The target was a HEPN domain-containing protein from Pseudomonadota.

Target sequence: MTPLRHELMLQEADTRLQAADKLRQAGDESDSAYLLRLLAFELLLKAALEKATGKSGTHHRYHDLFAQLPSTVQERLLSVASERIGPSALTSDPSGVLKDLGSNFIALRYPYEKYGHMTRSEYEQAGAAWVESGAEVASADYRYHPEELFGLTFALQQHLDAAHAPLGR

Starting binder sequence: NKKRQKEIVKQVVQEIREEDDPKFSYYKIRRLVVRVAKEHYPGETPPFKPERVIDNLVILVLAELD

Here is the predicted structure of the unmutated complex.
């Protein structure tokens, strides 16, 4: 990996995160900001993988990409992420979190495939019932893992010394 | 709507900051968001996906605390 390639990968990830922040601040109600955060995470993960091994992979199976990192890097990333966000699924099932995040990048492009056969009333009733039951992540149709995604993104940025770290001091 | 989301986020952030425990848990943030959201959406139709509503609110709380 050349120094310029590395810098451009980090710049692109930062651009995606800034775009996601702008969408959230504007009150966007779609999955667009989340998909941008997933793409930024993927870019950072691939940058970390290229730094460690010289290759980044060309797919969206985040569990598989993460598993190719040296074990010491994996442990450090998980430790930093968990310290930043506290107790989460990342502590008990980091593999499952990564698989869900990778699956979400594909599946959330076509959400109508899961719900398109329902009436609006059926869709709303199912969602309301899930919220009333306590919104358990294990029973969700999509496990977004927003805390874990934030923590892993933070850990990757720190590992790579990405642009956002200097702004936070 | 945006106004309601801001009210929920403000209430959750306030409750977190009023905790005597200096260490907060992001897992606790999610539970607070679910409770407060139920108080502010008692008969309201979720948007496209209820998971999106809950998880977007968690992200907004995390951003406000950060």
């Amino acid at each position: 990996m050349t120094p310029l390639r590395h810098e451009l990968m980090l710049q692109e990830a930062d651009t995606r995160l800034q775009a996601a922040d702008k969408l959230r601040q504007a009150g966007d109600e779609s999955d667009s900001a989340y998909l941008l955060r997933l793409l930024a995470f993927e870019l950072l993960l691939k940058a970390a993988l290229e730094k460690a091994t010289g290759k980044s992979g060309t797919h969206h199976r985040y569990h598989d990409l993460f598993a190719q990192l040296p074990s010491t890097v994996q442990e450090r990333l998980l430790s930093v992420a968990s310290e930043r966000i506290g107790p989460s699924a990342l502590t008990s099932d980091p593999s499952g979190v990564l698989k869900d995040l990778g699956s979400n990048f594909i599946a959330l492009r076509y959400p109508y495939e899961k719900y398109g056969h329902m009436t609006r009333s059926e869709y709303e009733q199912a969602g309301a019932a899930w919220v009333e039951s306590g919104a358990e992540v294990a029973s969700a149709d999509y496990r977004y893992h927003p805390e874990e995604l934030f923590g892993l993104t933070f850990a990757l940025q720190q590992h790579l010394d990405a642009a956002h770290a200097p702004l936070g001091r | 709507n945006k106004k309601r989301q801001k009210e929920i986020v403000k209430q959750v952030v306030q409750e977190i900051r009023e905790e005597d425990d200096p260490k907060f848990s992001y897992y606790k943030i999610r539970r607070l968001v679910v409770r407060v959201a139920k108080e502010h959406y008692p008969g309201e139709t979720p948007p496209f996906k209820p998971e999106r509503v809950i998880d977007n609110l968690v992200i907004l709380v995390l951003a406000e605390l950060d």

All structures and binding changes described here are computational predictions, not experimental observations.

## Step 1: Three aliphatic or small replacements

Tyr26Ala/Lys38Ile/Glu51Ser was predicted to be deleterious relative to the starting binder. In the binder's second helix, Tyr26 had rested against target Ile85 and Glu147, and Lys38 against target Val131 and Glu132. Glu51, in the third helix, had touched target Trp130, Ala140 and Tyr144. Shortening all three may have removed useful packing, but the variant could not be placed reliably. The starting design remained the reference, the best design so far.

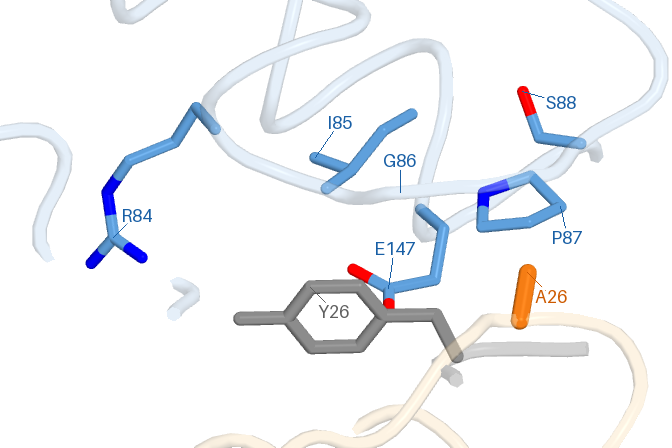
Tyr26Ala near target Ile85, Pro87 and Glu147, with the old side chain gray, the new one orange and target residues blue. These views use one predicted model apiece and draw its polar contacts as dashes; the text goes by what most predictions agree on, which may be fewer bonds.

## Step 2: The loop before the second helix

The predicted effect of Phe24Tyr/Ser25Asn was positive. Neither aromatic residue at binder position 24 made a consistent target contact, and Asn25 lay against target Pro87 just as serine had. Elsewhere, binder Lys38 gained a hydrogen bond to the backbone of target Glu132, while binder Lys49 lost contact with target Tyr142. These small shifts did not clearly explain the gain. Both substitutions entered the reference.

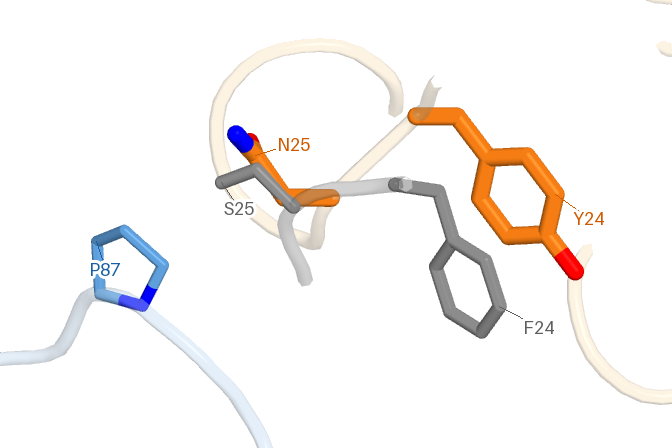
Phe24Tyr and Ser25Asn beside target Pro87.

## Step 3: Rearranging charges

Glu44Asp/Lys49Glu/Glu51Lys/Arg52Lys was predicted to be deleterious and was dropped. Binder Glu44, in the loop before the third helix, had no stable partner, but binder Lys49 and Arg52 had both formed salt bridges with target Asp31. Reversing one charge and shortening the other side chain could have disrupted that pairing, although the new contacts were uncertain.

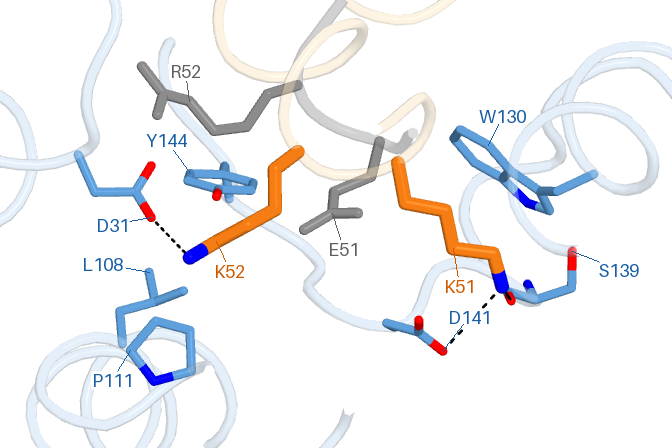
Glu51Lys and Arg52Lys with target Asp31, Trp130, Asp141 and Tyr144.

## Step 4: Along the third helix

Glu51Met/Ala63Gln was predicted to be neutral, leaving the reference unchanged. Binder Met51 kept glutamate's packing on target Trp130 and Ala140 and removed a negative charge near target Asp141, but no longer touched target Tyr142 or Tyr144. Binder Gln63 only grazed the target. A long, flexible side chain thus seemed acceptable at position 51 even without a charge.

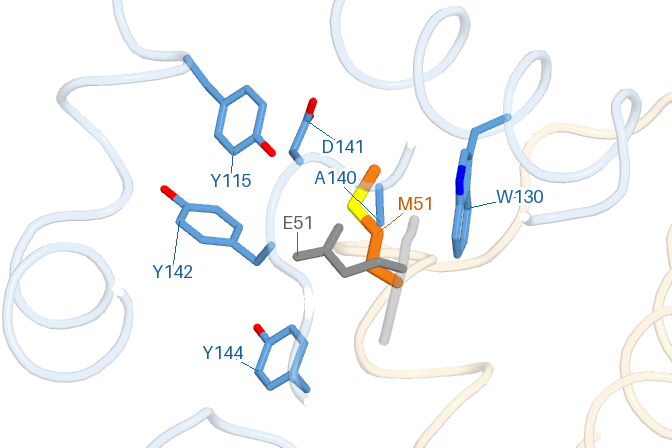
Glu51Met among target Trp130, Ala140, Asp141 and Tyr144.

## Step 5: Two tryptophans

For Arg30Trp/Pro46Val/Glu51Trp/Leu60Gln, the predicted effect was strongly negative. Binder Arg30, in the second helix, had hydrogen-bonded to the backbone of target Ala135 and leaned on Val137. The binder's loop residue Pro46 had touched target Gly127 and Ala128, while its Leu60 had no regular partner. Rigid indoles at 30 and 51 may have fitted poorly where flexible chains had been, but no dependable structure emerged. None was kept.

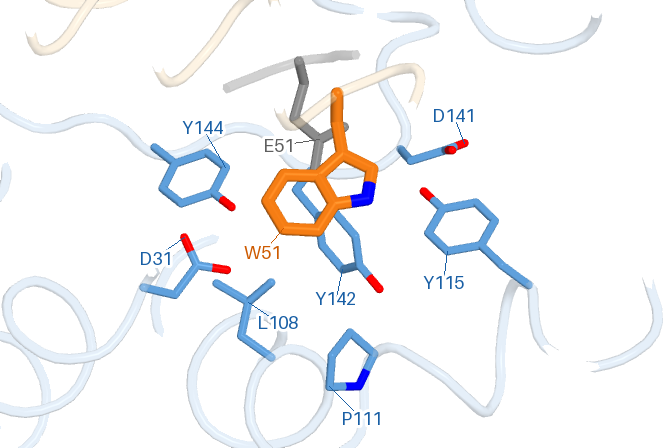
Glu51Trp near target Tyr115, Asp141, Tyr142 and Tyr144.

## Step 6: Lysine and isoleucine

Glu51Lys/Leu62Ile was also predicted to be strongly deleterious and was discarded. Binder Leu62, late in the third helix, had only brushed target Glu147 and Arg169. Lysine at binder position 51 might have been expected to suit nearby target Asp141, but its charge may have been unwelcome among the surrounding aromatic rings. Without a reliable complex, the two substitutions could not be disentangled.

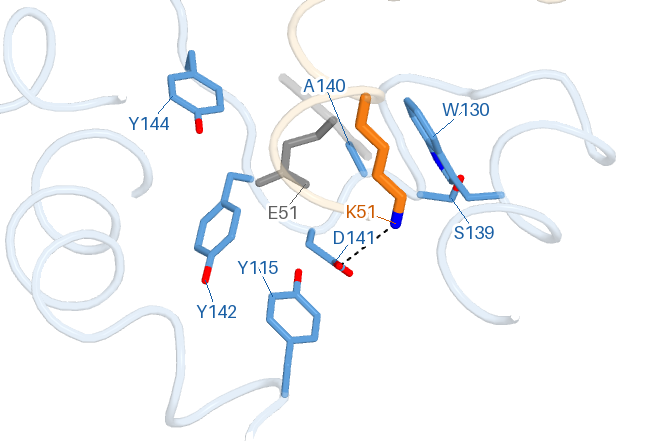
Glu51Lys with target Trp130, Asp141, Tyr142 and Tyr144.

## Step 7: Positions 30, 45 and 50

The combination Arg30Asn/Thr45Ser/Pro50Ala had a negative predicted effect, so the reference stood. Binder Pro50, at the start of the third helix, had nestled against target Ala126, Gly127 and Trp130, and the binder's loop residue Thr45 against target Glu124. Smaller replacements plausibly reduced this packing, and Asn30 lacked arginine's reach, though the variant's placement was unresolved.

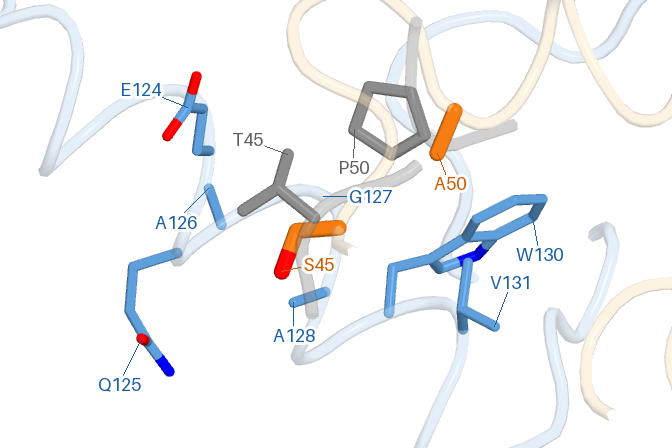
Pro50Ala and Thr45Ser near target Glu124, Gly127 and Trp130.

## Step 8: A proline at position 52

Tyr26Phe/Phe48Ile/Arg52Pro was predicted to be deleterious and was not retained. Binder Tyr26 had touched target Glu147, while Phe48 in the binder's loop had no lasting contact. Proline could not reproduce binder Arg52's salt bridge with target Asp31 and would be unlikely to match its reach to Tyr144. That was one possible cause, but no trustworthy binding arrangement was available to check it.

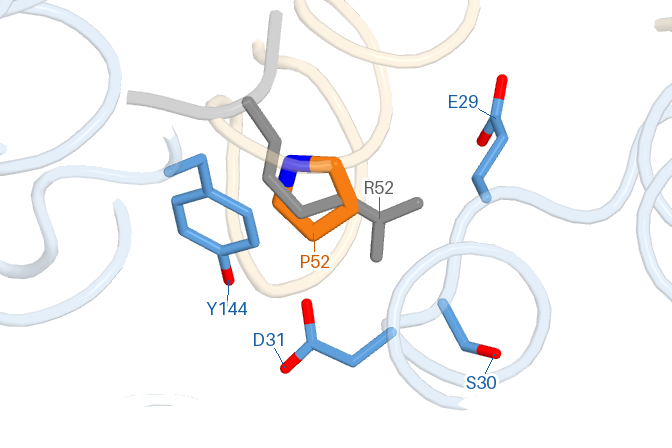
Arg52Pro beside target Glu29, Ser30, Asp31 and Tyr144.

## Step 9: Positions 48, 52 and 63

A negative effect was predicted for Phe48Asp/Arg52Asn/Ala63Tyr. The binder again gave up the arginine facing target Asp31, this time also adding an acid to the nearby loop, which may have suited that acidic patch poorly. Tyr63 added bulk where binder Ala63 had scarcely reached target Arg24. The new contacts could not be established, and the reference stayed.

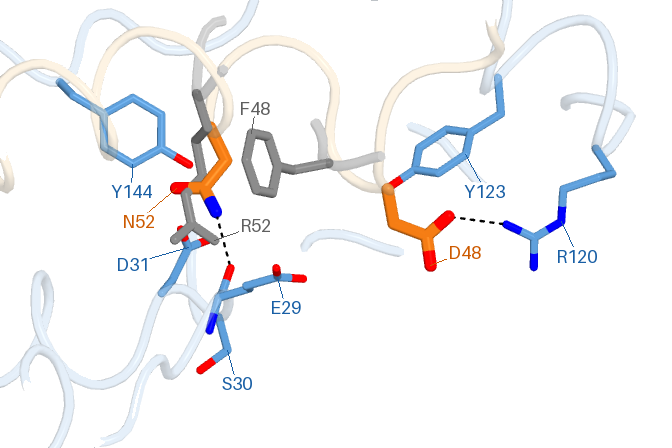
Arg52Asn and Phe48Asp with target Glu29, Asp31, Tyr123 and Tyr144.

## Step 10: A hydrophobic pair

Tyr26Trp/Arg30Leu was predicted to be strongly deleterious, and neither substitution was kept. A leucine side chain could not donate binder Arg30's hydrogen bond to target Ala135, and tryptophan needed more room than binder Tyr26 beside target Glu147. Either could have mattered, as the model found no convincing fit.

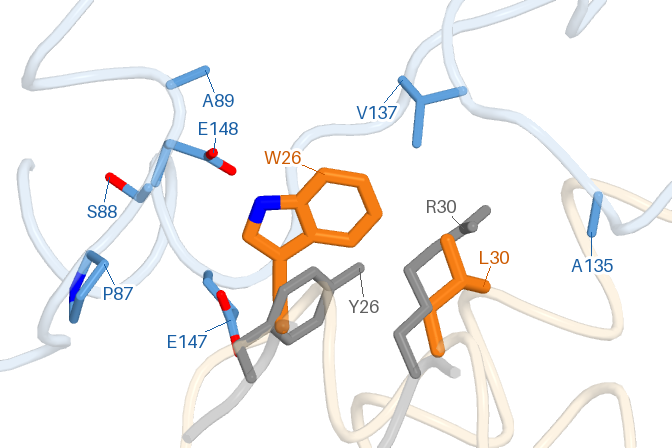
Tyr26Trp and Arg30Leu near target Pro87, Ala135, Val137 and Glu147.

## Step 11: Two aspartates

The predicted effect of Asn25Asp/Glu51Asp was negative, and the reference held. Asp25 put a charge where the binder met target Pro87. Asp51 kept the charge near target Asp141 but had one fewer methylene to lay against target Trp130. Reduced packing was a possible explanation, although the complex remained poorly defined.

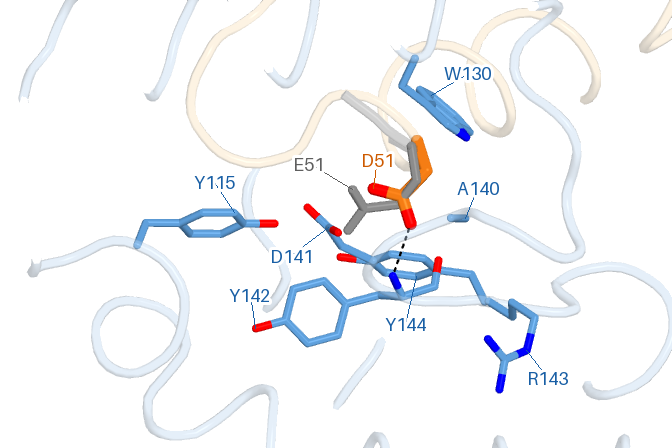
Glu51Asp among target Trp130, Ala140, Asp141 and Tyr144.

## Step 12: Two alanines and an aspartate

Tyr26Ala/Asp55Ala/Leu60Asp was predicted to be strongly beneficial, and all three substitutions joined the reference. The binder shifted on the target. Its Ala26 made backbone hydrogen bonds with target Ile85 and Pro87, touching Ser88 as well as Glu147. In its third helix, Ala55 packed on target Tyr144 and Pro146, where aspartate had touched only the proline. Binder Asp60 formed a salt bridge with target Arg24, which also gained a hydrogen bond from binder Gln5.

Small side chains may have let the helices settle closer while the new acid anchored them. No substitution was isolated, however, and Tyr26Ala had accompanied a loss in step 1, so its value may have depended on its partners.

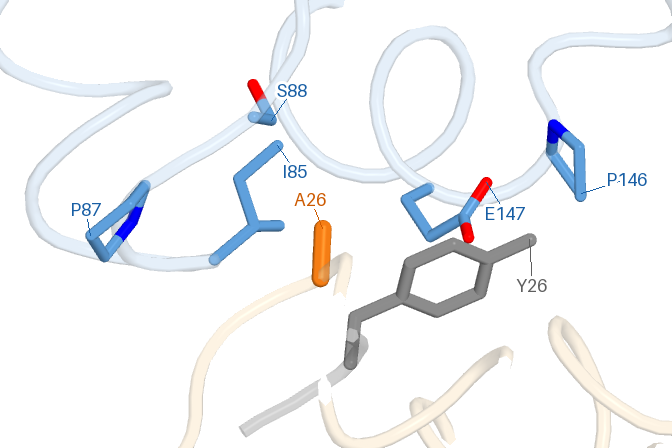
Tyr26Ala against target Ile85, Pro87, Ser88 and Glu147.

## Step 13: Near both termini

Lys2Arg/Ala63Glu was predicted to be neutral and was not adopted. Arg2, in the binder's first helix, touched target Ala26 and Gly27 as lysine had. Binder Glu63 reached further than alanine, forming a salt bridge with target Arg37, but also approached target Asp21. Attraction and repulsion may have roughly cancelled.

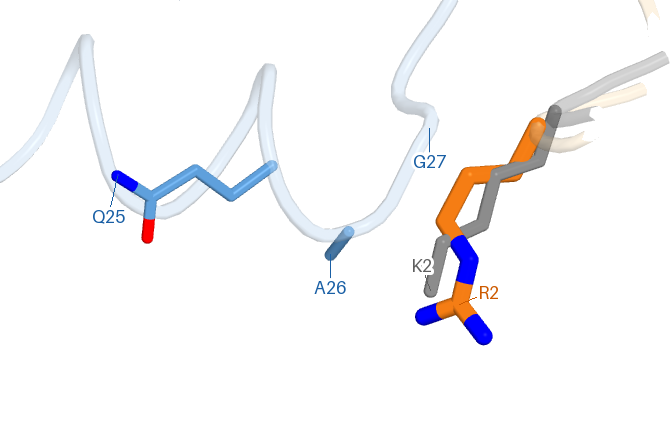
Lys2Arg beside target Gln25, Ala26 and Gly27.

## Step 14: Across all three helices

Gln5Glu/Lys38Tyr/Glu51Phe/Leu57Ile had a strongly negative predicted effect and was rejected. Binder Gln5 had hydrogen-bonded to target Arg24 and Glu29; glutamate paired with the former but brought a like charge near the latter. Binder Phe51 retained packing on target Trp130 yet lost the hydrogen bond to the Asp141 backbone. Binder Tyr38 and Ile57 made much the same contacts as their predecessors, while binder Arg30 lost its bond to target Ala135. Together, these polar changes may account for the decline.

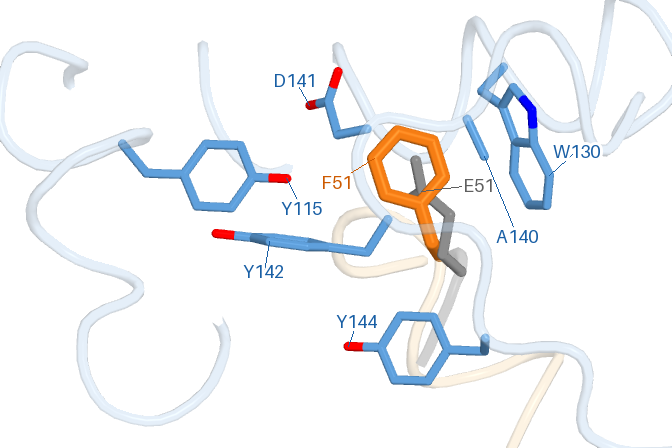
Glu51Phe among target Trp130, Ala140, Asp141 and Tyr144.

## Step 15: Positions 2, 26 and 30

Lys2Tyr/Ala26Phe/Arg30Lys was predicted to be deleterious, so the reference was retained. Binder Phe26 packed on target Arg84 and Ile85 but lost alanine's backbone hydrogen bonds, and neighboring Tyr27 lost its hold on target Ser88. Binder Lys30 left target Ala135 and Val137 for a salt bridge with Glu147. Binder Tyr2 kept contact with target Gly27 and gained a backbone bond to Glu29. The new contacts apparently did not compensate for loosening the second helix.

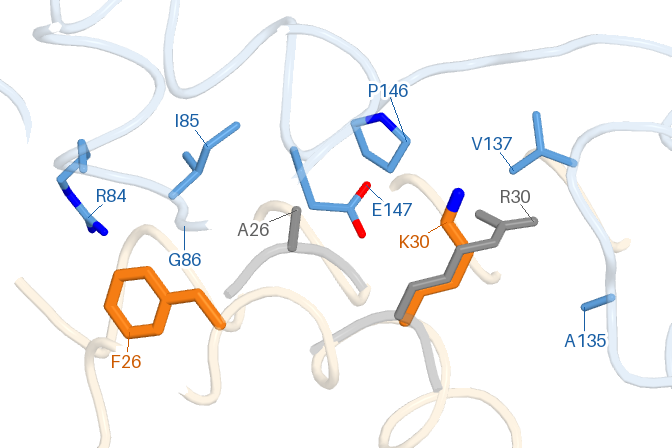
Ala26Phe and Arg30Lys near target Arg84, Ile85, Ala135 and Glu147, with the old binder superimposed on the new pose.

## Step 16: The second loop and the C-terminus

The predicted effect of Phe48Pro/Lys49Asn/Ala63Glu/Asp66Ser was positive, and this variant became the reference. Binder position 48 moved from target Glu29 to Tyr123 and gained a backbone hydrogen bond with Gly127. Binder Asn49 kept lysine's contact with target Tyr142 and added a hydrogen bond to Tyr144, while binder Pro46 settled on target Ala128 and Val131.

Binder Glu63 again sat between target Arg37 and Asp21. Salt bridges were lost from binder position 66 to target Arg84 and Arg169, and from binder Arg52 to target Asp31. Since Glu63 had appeared in a neutral pair, the reshaped loop was a plausible, though unisolated, source of the gain.

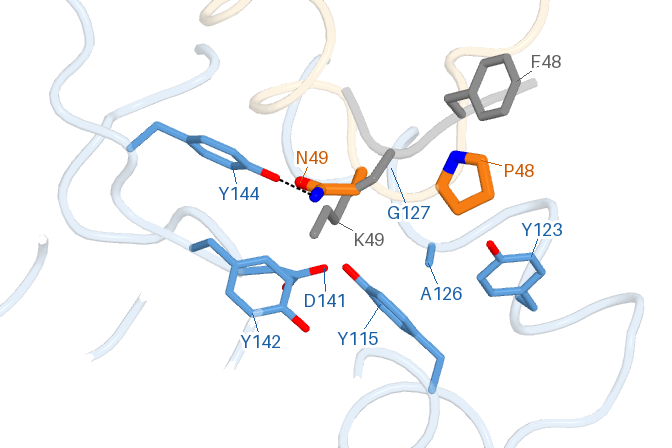
Phe48Pro and Lys49Asn with target Tyr123, Gly127, Tyr142 and Tyr144.

## Step 17: Larger side chains on the third helix

Pro50Arg/Ala55Phe/Asp60Trp was predicted to be strongly deleterious and was set aside. Binder Arg50 formed a salt bridge with target Asp141 but abandoned proline's packing on Gly127, Trp130 and Val131. Binder Phe55 extended its contacts to target Tyr34, Arg37 and Leu149. Binder Trp60 merely leaned on target Arg24, losing the salt bridge, and binder Gln5 lost its hydrogen bond there too. The extra bulk seemingly could not replace those specific interactions.

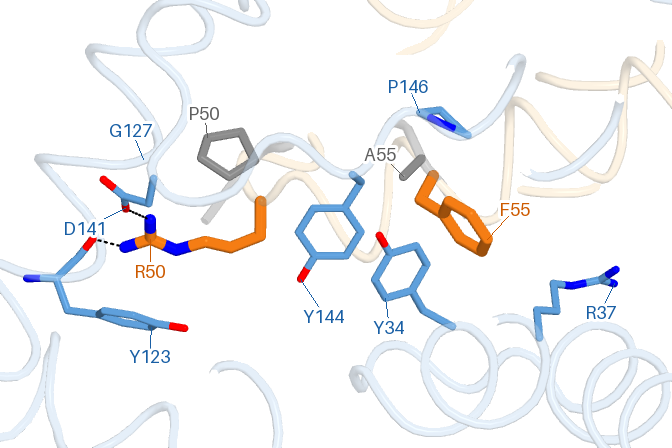
Pro50Arg and Ala55Phe near target Tyr34, Tyr123, Asp141, Tyr144 and Pro146.

## What the predictions favor

The best design came from step 16 and combined the substitutions of steps 2, 12 and 16. Its interface was modelled with confidence, and it was predicted to bind far better than the start.

Final binder sequence: NKKRQKEIVKQVVQEIREEDDPKYNAYKIRRLVVRVAKEHYPGETPPPNPERVIANLVIDVLEELS

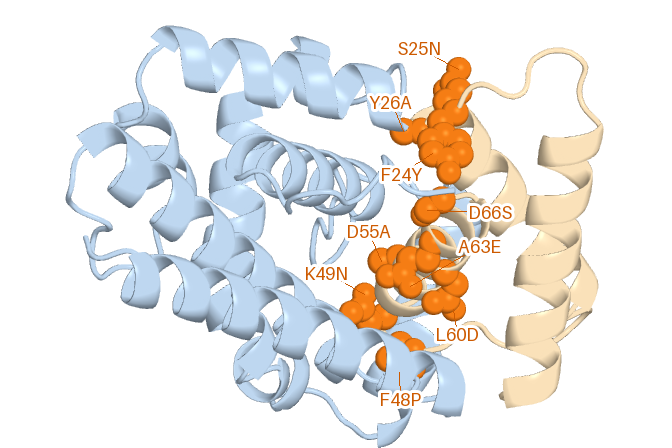
The final complex, with the target pale blue, the binder pale orange and side chains that differ from the start as orange spheres.

The predictions favored a binder that fitted closely against the target's backbone and aromatic patch, though these preferences were inferred from grouped substitutions. On the binder's second helix, that meant a small residue at 26 beside target Ile85, and arginine at 30 reaching the backbone of target Ala135. In the following loop, Pro48 and Asn49 suited target Tyr123, Gly127 and Tyr144.

On the binder's third helix, the favored pattern was proline at 50 and a long, flexible glutamate or methionine at 51 against target Trp130. Arginine was preferred at 52, although its salt bridge was dispensable. Alanine at 55 fitted target Tyr144 and Pro146, and aspartate at 60 paired with target Arg24, supported by the binder's uncharged Gln5.

The changes to avoid were replacing binder Arg30, Pro50 or Arg52, putting short, basic or aromatic residues at 51, and installing large rings at 26, 55 or 60. Extra salt bridges were no guarantee of better predicted binding, particularly when they came with a nearby like charge or at the expense of backbone hydrogen bonds and close packing.